# Side-chain changes in a minibinder against a DUF3658 domain protein

The target is a DUF3658 domain-containing protein from Paraburkholderia.

Target sequence: MRKKRNEVDMADLQDDAPLTAEQLEAVSVLNEATLSQIDEAILRNVTKDWRKVAMVVGITMQQNALQVKGIPDVFYAQRVILLAEKGAIEAAGNLRRMRRCEIRLPPSDAEADHG

Starting binder sequence: MKDKDLTIELLQEKDDYKAYNVKYKGYDVLMMIYKLDPDFYDVKSYILDSEGDIYRLYGFINLKLDKLVPAQGDDSEERQKLILKLFKKVIKSQ

Backbone model:
Amino acid sequence: MRKKRNEVDMADLQDDAPLTAEQLEAVSVLNEATLSQIDEAILRNVTKDWRKVAMVVGITMQQNALQVKGIPDVFYAQRVILLAEKGAIEAAGNLRRMRRCEIRLPPSDAEADHG
Amino acid sequence: MKDKDLTIELLQEKDDYKAYNVKYKGYDVLMMIYKLDPDFYDVKSYILDSEGDIYRLYGFINLKLDKLVPAQGDDSEERQKLILKLFKKVIKSQ
Repeated sequence: MRKKRNEVDMADLQDDAPLTAEQLEAVSVLNEATLSQIDEAILRNVTKDWRKVAMVVGITMQQNALQVKGIPDVFYAQRVILLAEKGAIEAAGNLRRMRRCEIRLPPSDAEADHG
Repeated sequence: MKDKDLTIELLQEKDDYKAYNVKYKGYDVLMMIYKLDPDFYDVKSYILDSEGDIYRLYGFINLKLDKLVPAQGDDSEERQKLILKLFKKVIKSQ
């Protein structure tokens, strides 16, 4: 990277780094309880106000680092996508680029515990 | 800059993103900084050490807690401390 920094468009380096093979193996064995814990941790940092996905991910990782050591930011961003897809959070922007998307809690308290 | 062992060069600036080349005590660091909130940053760094080894270290920096949280790549505590230190020097110089 350093040898060609003037030849590399630094915007291309802004994309989220993918999971490594080791990280893919680590996340593939996470059980549902751990995934739910991660999702709950993410939701605790989403507010009624818009926040950048990267900020929510970073705060969540800061708080949760000791419980799920070695799990990278892009995996938390994938959980954010899943939460948005099922309607637990509202998203604006490009969910596949955590620095180009904001999230918030839905405007109404949408969760009905009747199910 | 003013520290004889420290050089900071702005390479690129767009919106809430800035890239710097930082030289410090035998390290040559490309530091890509994304401001997420006044005290919270997403930092991607590429560290070339004096032995010629290159480390990728991505982290979130919370200035209020004076803490770097590793996000991806290298997890050396020594290099995490280096990046947090250099980041603070960059922010203060700008």

All structures and binding outcomes described here come from computational prediction, and none has been measured experimentally.

## The target's central helix and N-terminal segment

The mutation F40V, in the binder's fourth strand, sharply decreases predicted affinity. Phe40 lies against Met55, Gly58 and Ile59 of a target helix, whereas the valine mutant cannot be placed reliably on the target. A large ring probably covers the space beside the glycine in a way that valine cannot.

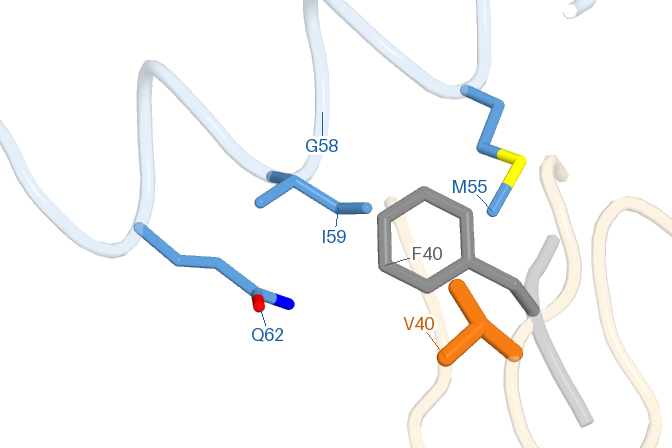
F40V beside target Met55, Gly58 and Ile59, with the old side chain gray, the new one orange and target residues blue. Here and below, any dashes link polar atoms that lie close in one sampled model; the description keeps to bonds found in a majority of the models.

N21S, in the second strand, leaves predicted affinity essentially unchanged. Asn21 only grazes target Arg5, and serine finds no lasting partner. Some packing on target Met10 and Ala17 disappears elsewhere at no evident cost, and the starting design is retained.

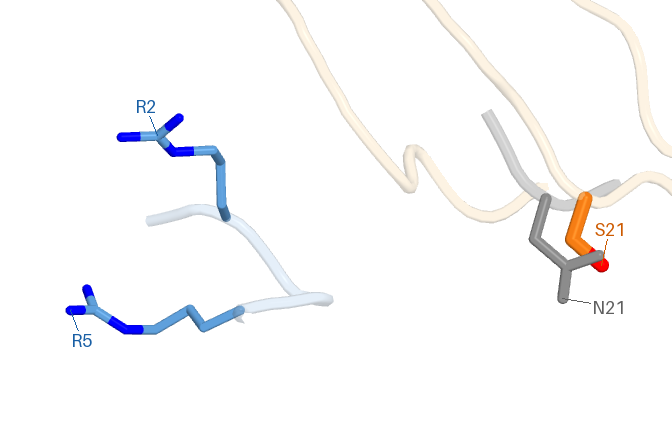
N21S near target Arg2 and Arg5.

With L36F, in the third strand, the mutant is expected to be a much stronger binder and becomes the best design so far. Phenylalanine keeps leucine's contacts with target Ala54 and Met55 and also reaches Lys52, whose long hydrocarbon stem may suit a flat ring. Elsewhere, the binder gains packing on target Asn6, Asp9 and Met10, while its Asp37 leaves Met55.

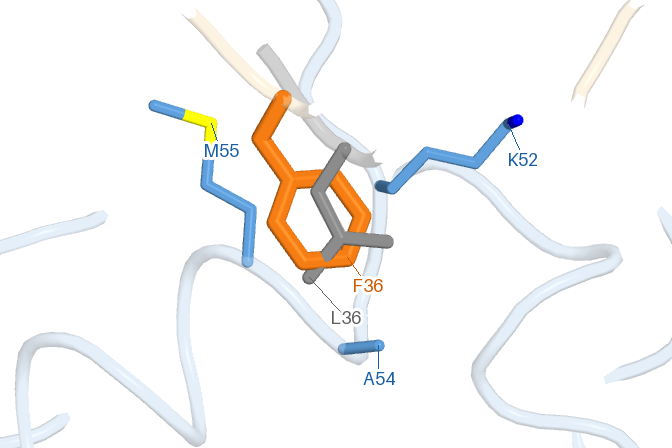
L36F against target Lys52, Ala54 and Met55.

Adding Y46E in the fourth strand increases predicted affinity, and this mutation is carried forward with L36F. Tyr46 rests on target Asp9 and Leu13 and hydrogen-bonds to Asp12. Glutamate instead forms a salt bridge and a backbone hydrogen bond with target Arg5, which also gains contacts with binder Asp28 and Leu30. Securing this arginine seems to outweigh placing a negative charge near Asp9.

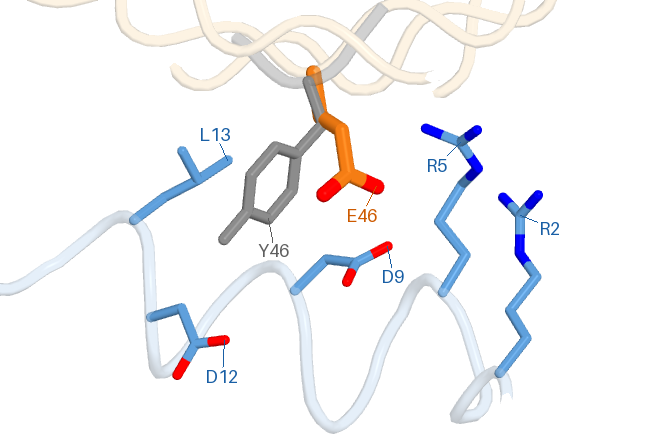
Y46E among target Arg5, Asp9, Asp12 and Leu13.

Predicted affinity decreases steeply with F36I. Where phenylalanine spans target Lys52, Ala54 and Met55, isoleucine touches only Met55. Hydrophobicity alone appears insufficient here, perhaps because a side chain that branches close to the backbone lacks the ring's reach.

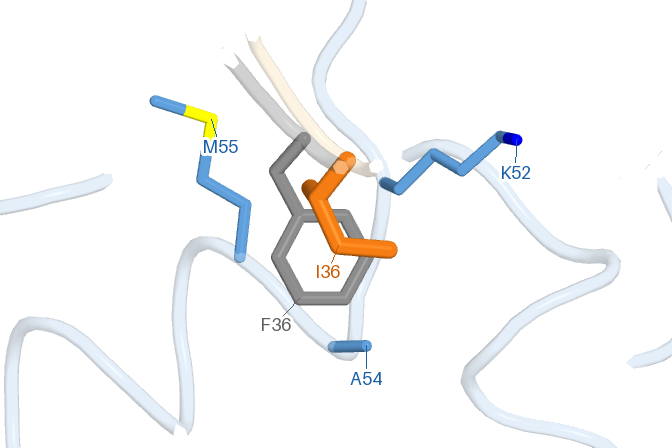
F36I facing target Lys52, Ala54 and Met55.

V69I, in the sixth strand, makes little difference to predicted affinity and is not kept. Both side chains sit against target Met61 and Gln62, so the extra carbon fits without finding a new partner.

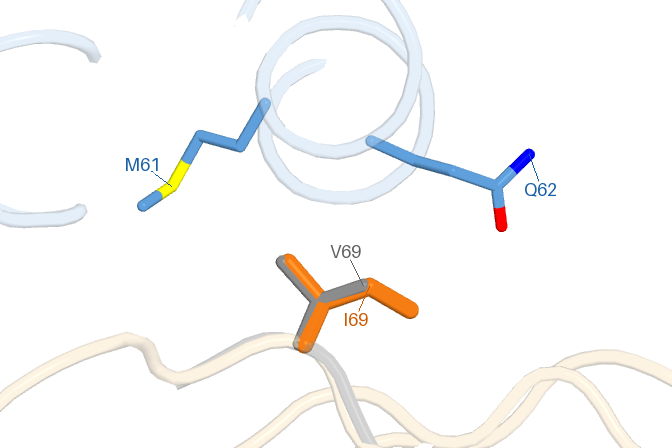
V69I alongside target Met61 and Gln62.

## Across the binder's sheet

The S45N mutant is expected to bind about as well as the best design so far, which keeps its serine. Either residue at this fourth-strand position only brushes target Leu13. A salt bridge appears between binder Lys44 and target Asp16 without apparent benefit.

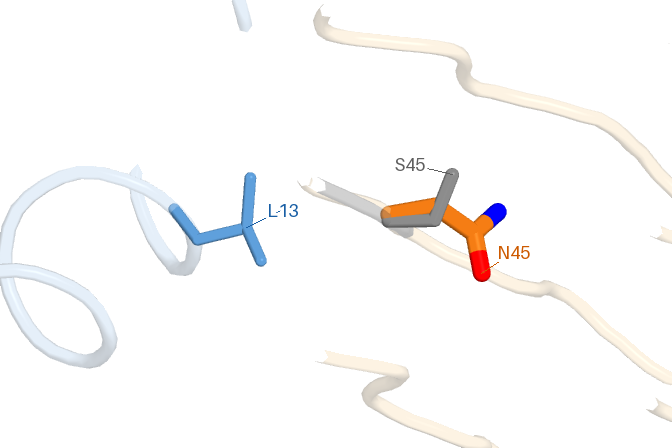
S45N near target Leu13.

Together, F40L and F60Y decrease predicted affinity. Leu40 retains target Ile59 but gives up Met55 and Gly58. In the fifth strand, Phe60 lies on target Val57, Gly58 and Asp73; tyrosine exchanges Val57 for Met61 and adds a hydrogen bond to Asp73. Binder Phe36 also loses target Lys52. The new bond apparently fails to offset looser packing along the helix, though neither mutation can be blamed individually.

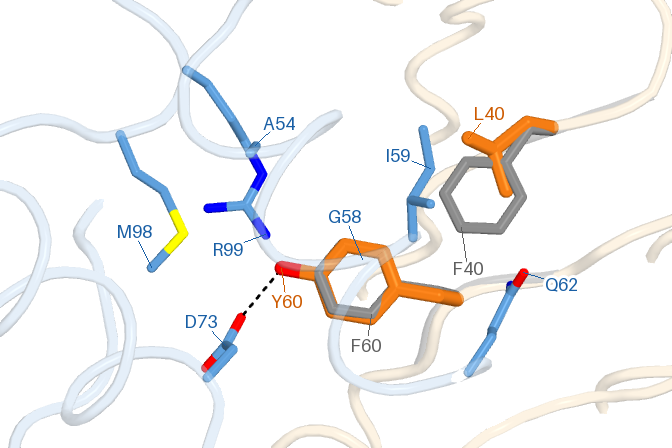
F40L and F60Y with target Ala54, Gly58, Ile59 and Asp73.

Predicted affinity holds steady with L11A, in the first strand, and the mutation is set aside. Leucine makes only glancing contact with target Asn6, as alanine does with target Met10, so there is probably little packing to lose.

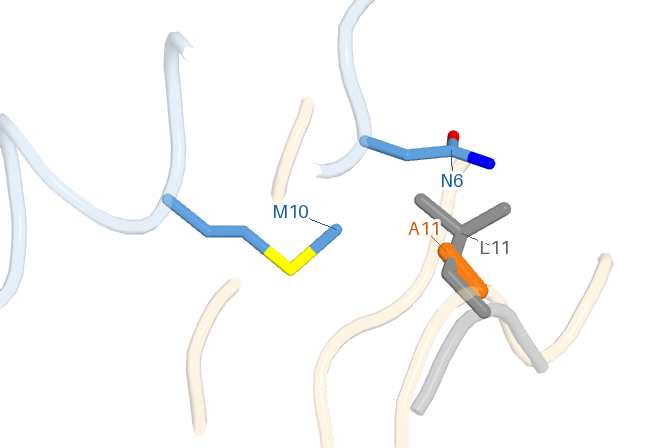
L11A near target Asn6 and Met10.

The mutant combining Y17H and F60L is expected to be a far weaker binder. Tyr17, in a binder loop, packs against and hydrogen-bonds to target Gln14, which histidine scarcely reaches. Leu60 touches target Gly58 and Ile59 but loses Val57 and Asp73, and binder Phe40 slips off Gly58. Two separate patches are disturbed, so their shares of the loss are unknown.

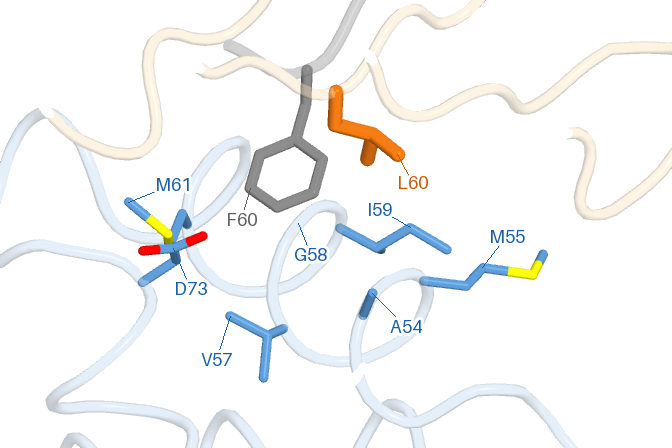
F60L beside target Val57, Gly58, Ile59 and Asp73.

## The target's loops

Q72M, in the sixth strand, decreases predicted affinity. Binder Gln72 hydrogen-bonds to target Gln23 and to the backbone of Pro18, while resting on Ala17 and Pro72. Methionine preserves that packing and adds target Val74, but makes neither bond. The site therefore seems to favor a polar amide over extra hydrophobic surface.

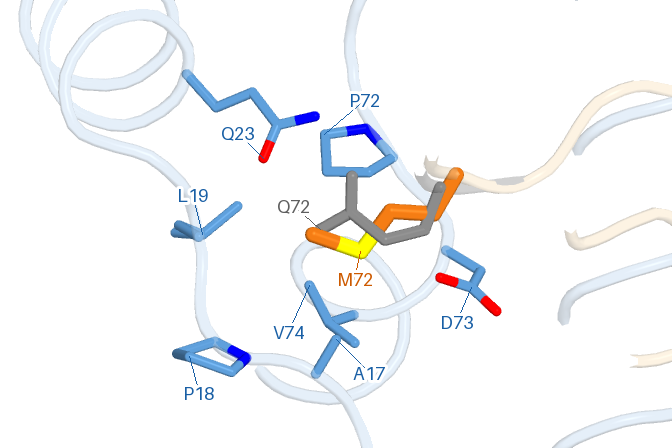
Q72M among target Ala17, Pro18, Gln23, Pro72 and Val74.

Y58D, in the fifth strand, has no clear effect on predicted affinity, so tyrosine stays. Aspartate abandons the ring's contacts with target Leu13 and Ala17. Nearby rearrangements may compensate: binder Lys44 pairs with target Asp16, and binder Arg56 trades its salt bridge with target Asp12 for hydrogen bonds to the backbone of Leu13 and Asp15.

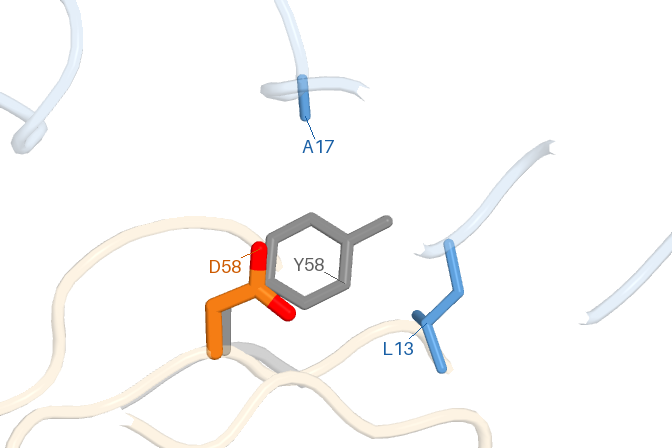
Y58D next to target Leu13 and Ala17.

When F36Y and D42E are made together, predicted affinity stays level and neither is adopted. Tyr36 covers target Lys52, Ala54 and Met55 as phenylalanine does. In the fourth strand, Glu42 keeps aspartate's salt bridge to target Arg99, but stops packing against it and approaches the like-charged target Asp73. Both mutations may be tolerated, or their effects may cancel.

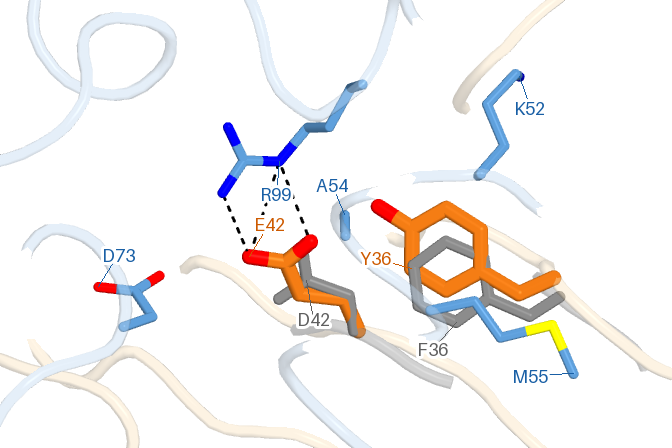
F36Y and D42E with target Lys52, Ala54, Met55, Asp73 and Arg99.

## The binder's fourth and fifth strands

E46L is expected to give a weaker binder. Leucine lies against target Asp9 and Leu13 but loses glutamate's salt bridge and backbone hydrogen bond to Arg5, and binder Leu30 loses that arginine too. This supports the inference that charge pairing matters more than nonpolar packing at position 46.

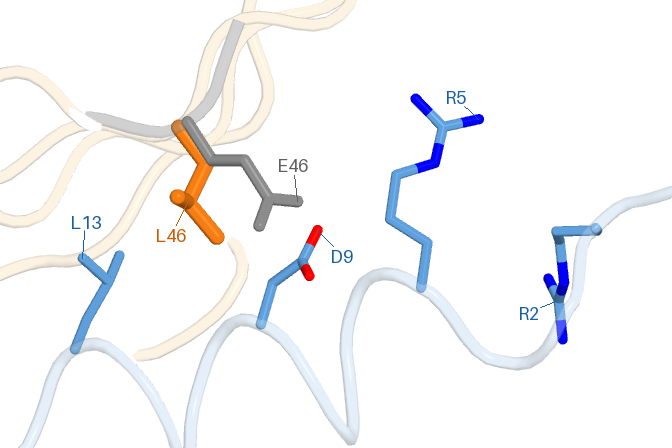
E46L near target Arg5, Asp9 and Leu13.

A large decrease in predicted affinity follows F60N. With the ring that covers target Val57, Gly58 and Asp73 gone, no dependable bound arrangement emerges. Asparagine is probably too small and polar for this surface, and here the loss can be assigned to position 60 alone.

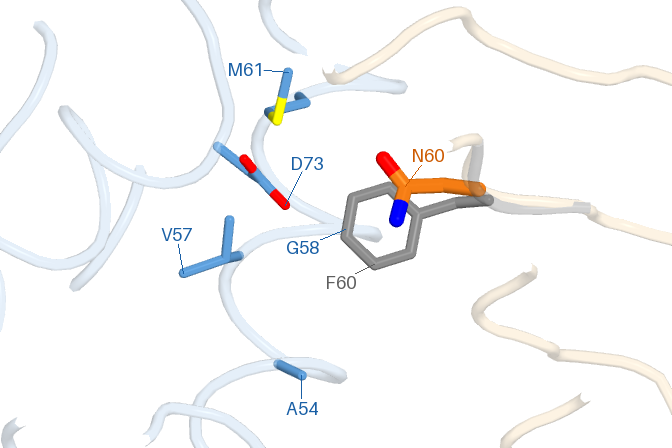
F60N overlaid on the earlier design's pose, beside target Val57, Gly58 and Asp73.

L48V leaves predicted affinity much as it was and is dropped. Leucine just skims target Arg5, and valine skims both Arg2 and Arg5, suggesting that this fourth-strand position is peripheral.

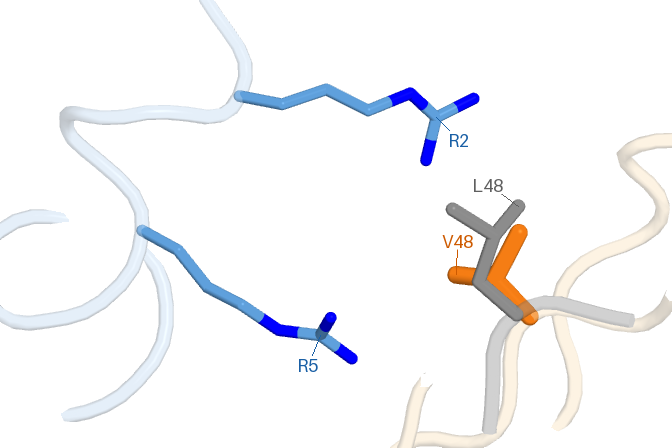
L48V near target Arg2 and Arg5.

## Around target Arg99 and Arg100

Predicted affinity decreases when D16E is paired with F36M. Either acid at binder loop position 16 forms a salt bridge with target Arg100, whereas Met36 holds target Ala54 and Met55 but loses Lys52. Removing the ring is the likelier cause, given the results with leucine and isoleucine, although this mutant does not isolate it.

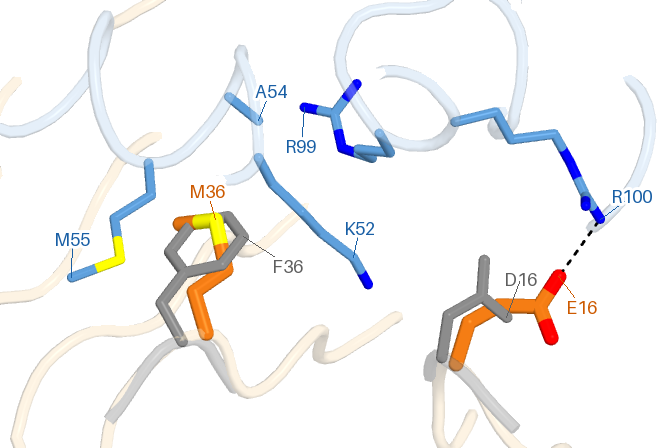
D16E and F36M with target Lys52, Ala54, Met55 and Arg100.

D42S with K44R, both in the fourth strand, increases predicted affinity and gives a new best design so far. Ser42 replaces aspartate's salt bridge and packing on target Arg99 with a hydrogen bond. Arg44, like lysine, bonds to the backbone of target Leu13 and Asp15 and lies against the like-charged Arg99, but it loses the bond to Gln14 and the packing on Leu13. Binder Phe60 gains contact with target Ala54. These contacts do not readily explain the improvement, and the credit belongs to the pair.

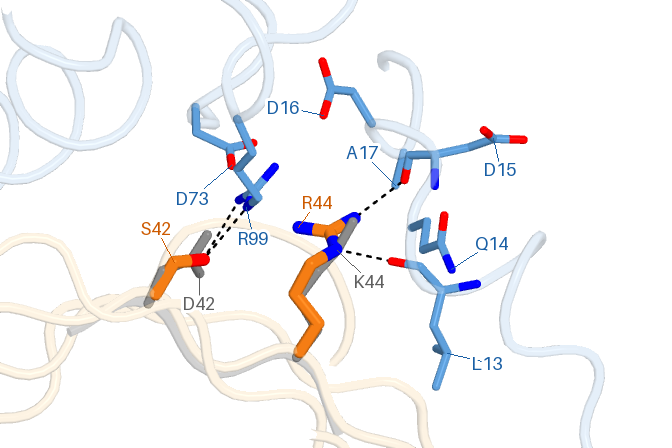
D42S and K44R among target Leu13, Gln14, Asp15 and Arg99.

## The whole interface

The best design overall carries L36F, D42S, K44R and Y46E. It is expected to be a much stronger binder than the starting design, and its interface is predicted with confidence.

Final binder sequence: MKDKDLTIELLQEKDDYKAYNVKYKGYDVLMMIYKFDPDFYSVRSEILDSEGDIYRLYGFINLKLDKLVPAQGDDSEERQKLILKLFKKVIKSQ

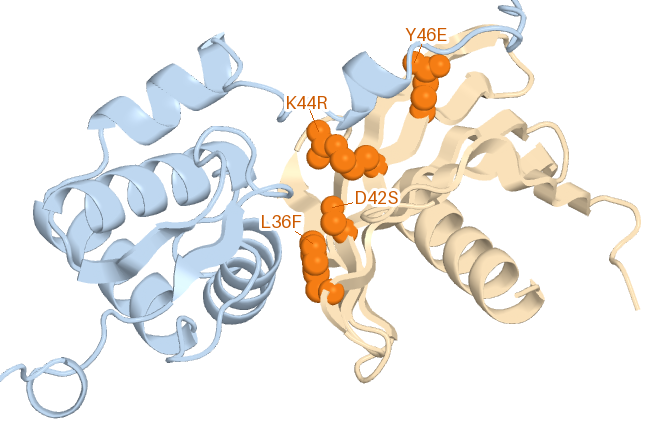
The final complex, with the target pale blue, the binder pale orange and side chains that differ from the start as orange spheres.

The predictions favor a binder that lays aromatic rings along the target's central helix: Phe36 over Lys52, Ala54 and Met55, and Phe40 and Phe60 around Gly58. Smaller or nonaromatic residues at these positions fare worse, whether alone or paired with another mutation.

Around this core, they favor specific polar partners: glutamate at binder position 46 for target Arg5, glutamine at 72 for target Gln23 and the Pro18 backbone, and Ser42 together with Arg44 for target Arg99 and the backbone of Leu13 and Asp15. Binder positions 11, 21, 45, 48, 58 and 69 tolerate the substitutions tried without predicted gain. The changes to avoid are removing the core rings and exchanging the polar contacts at 46 or 72 for hydrophobic packing.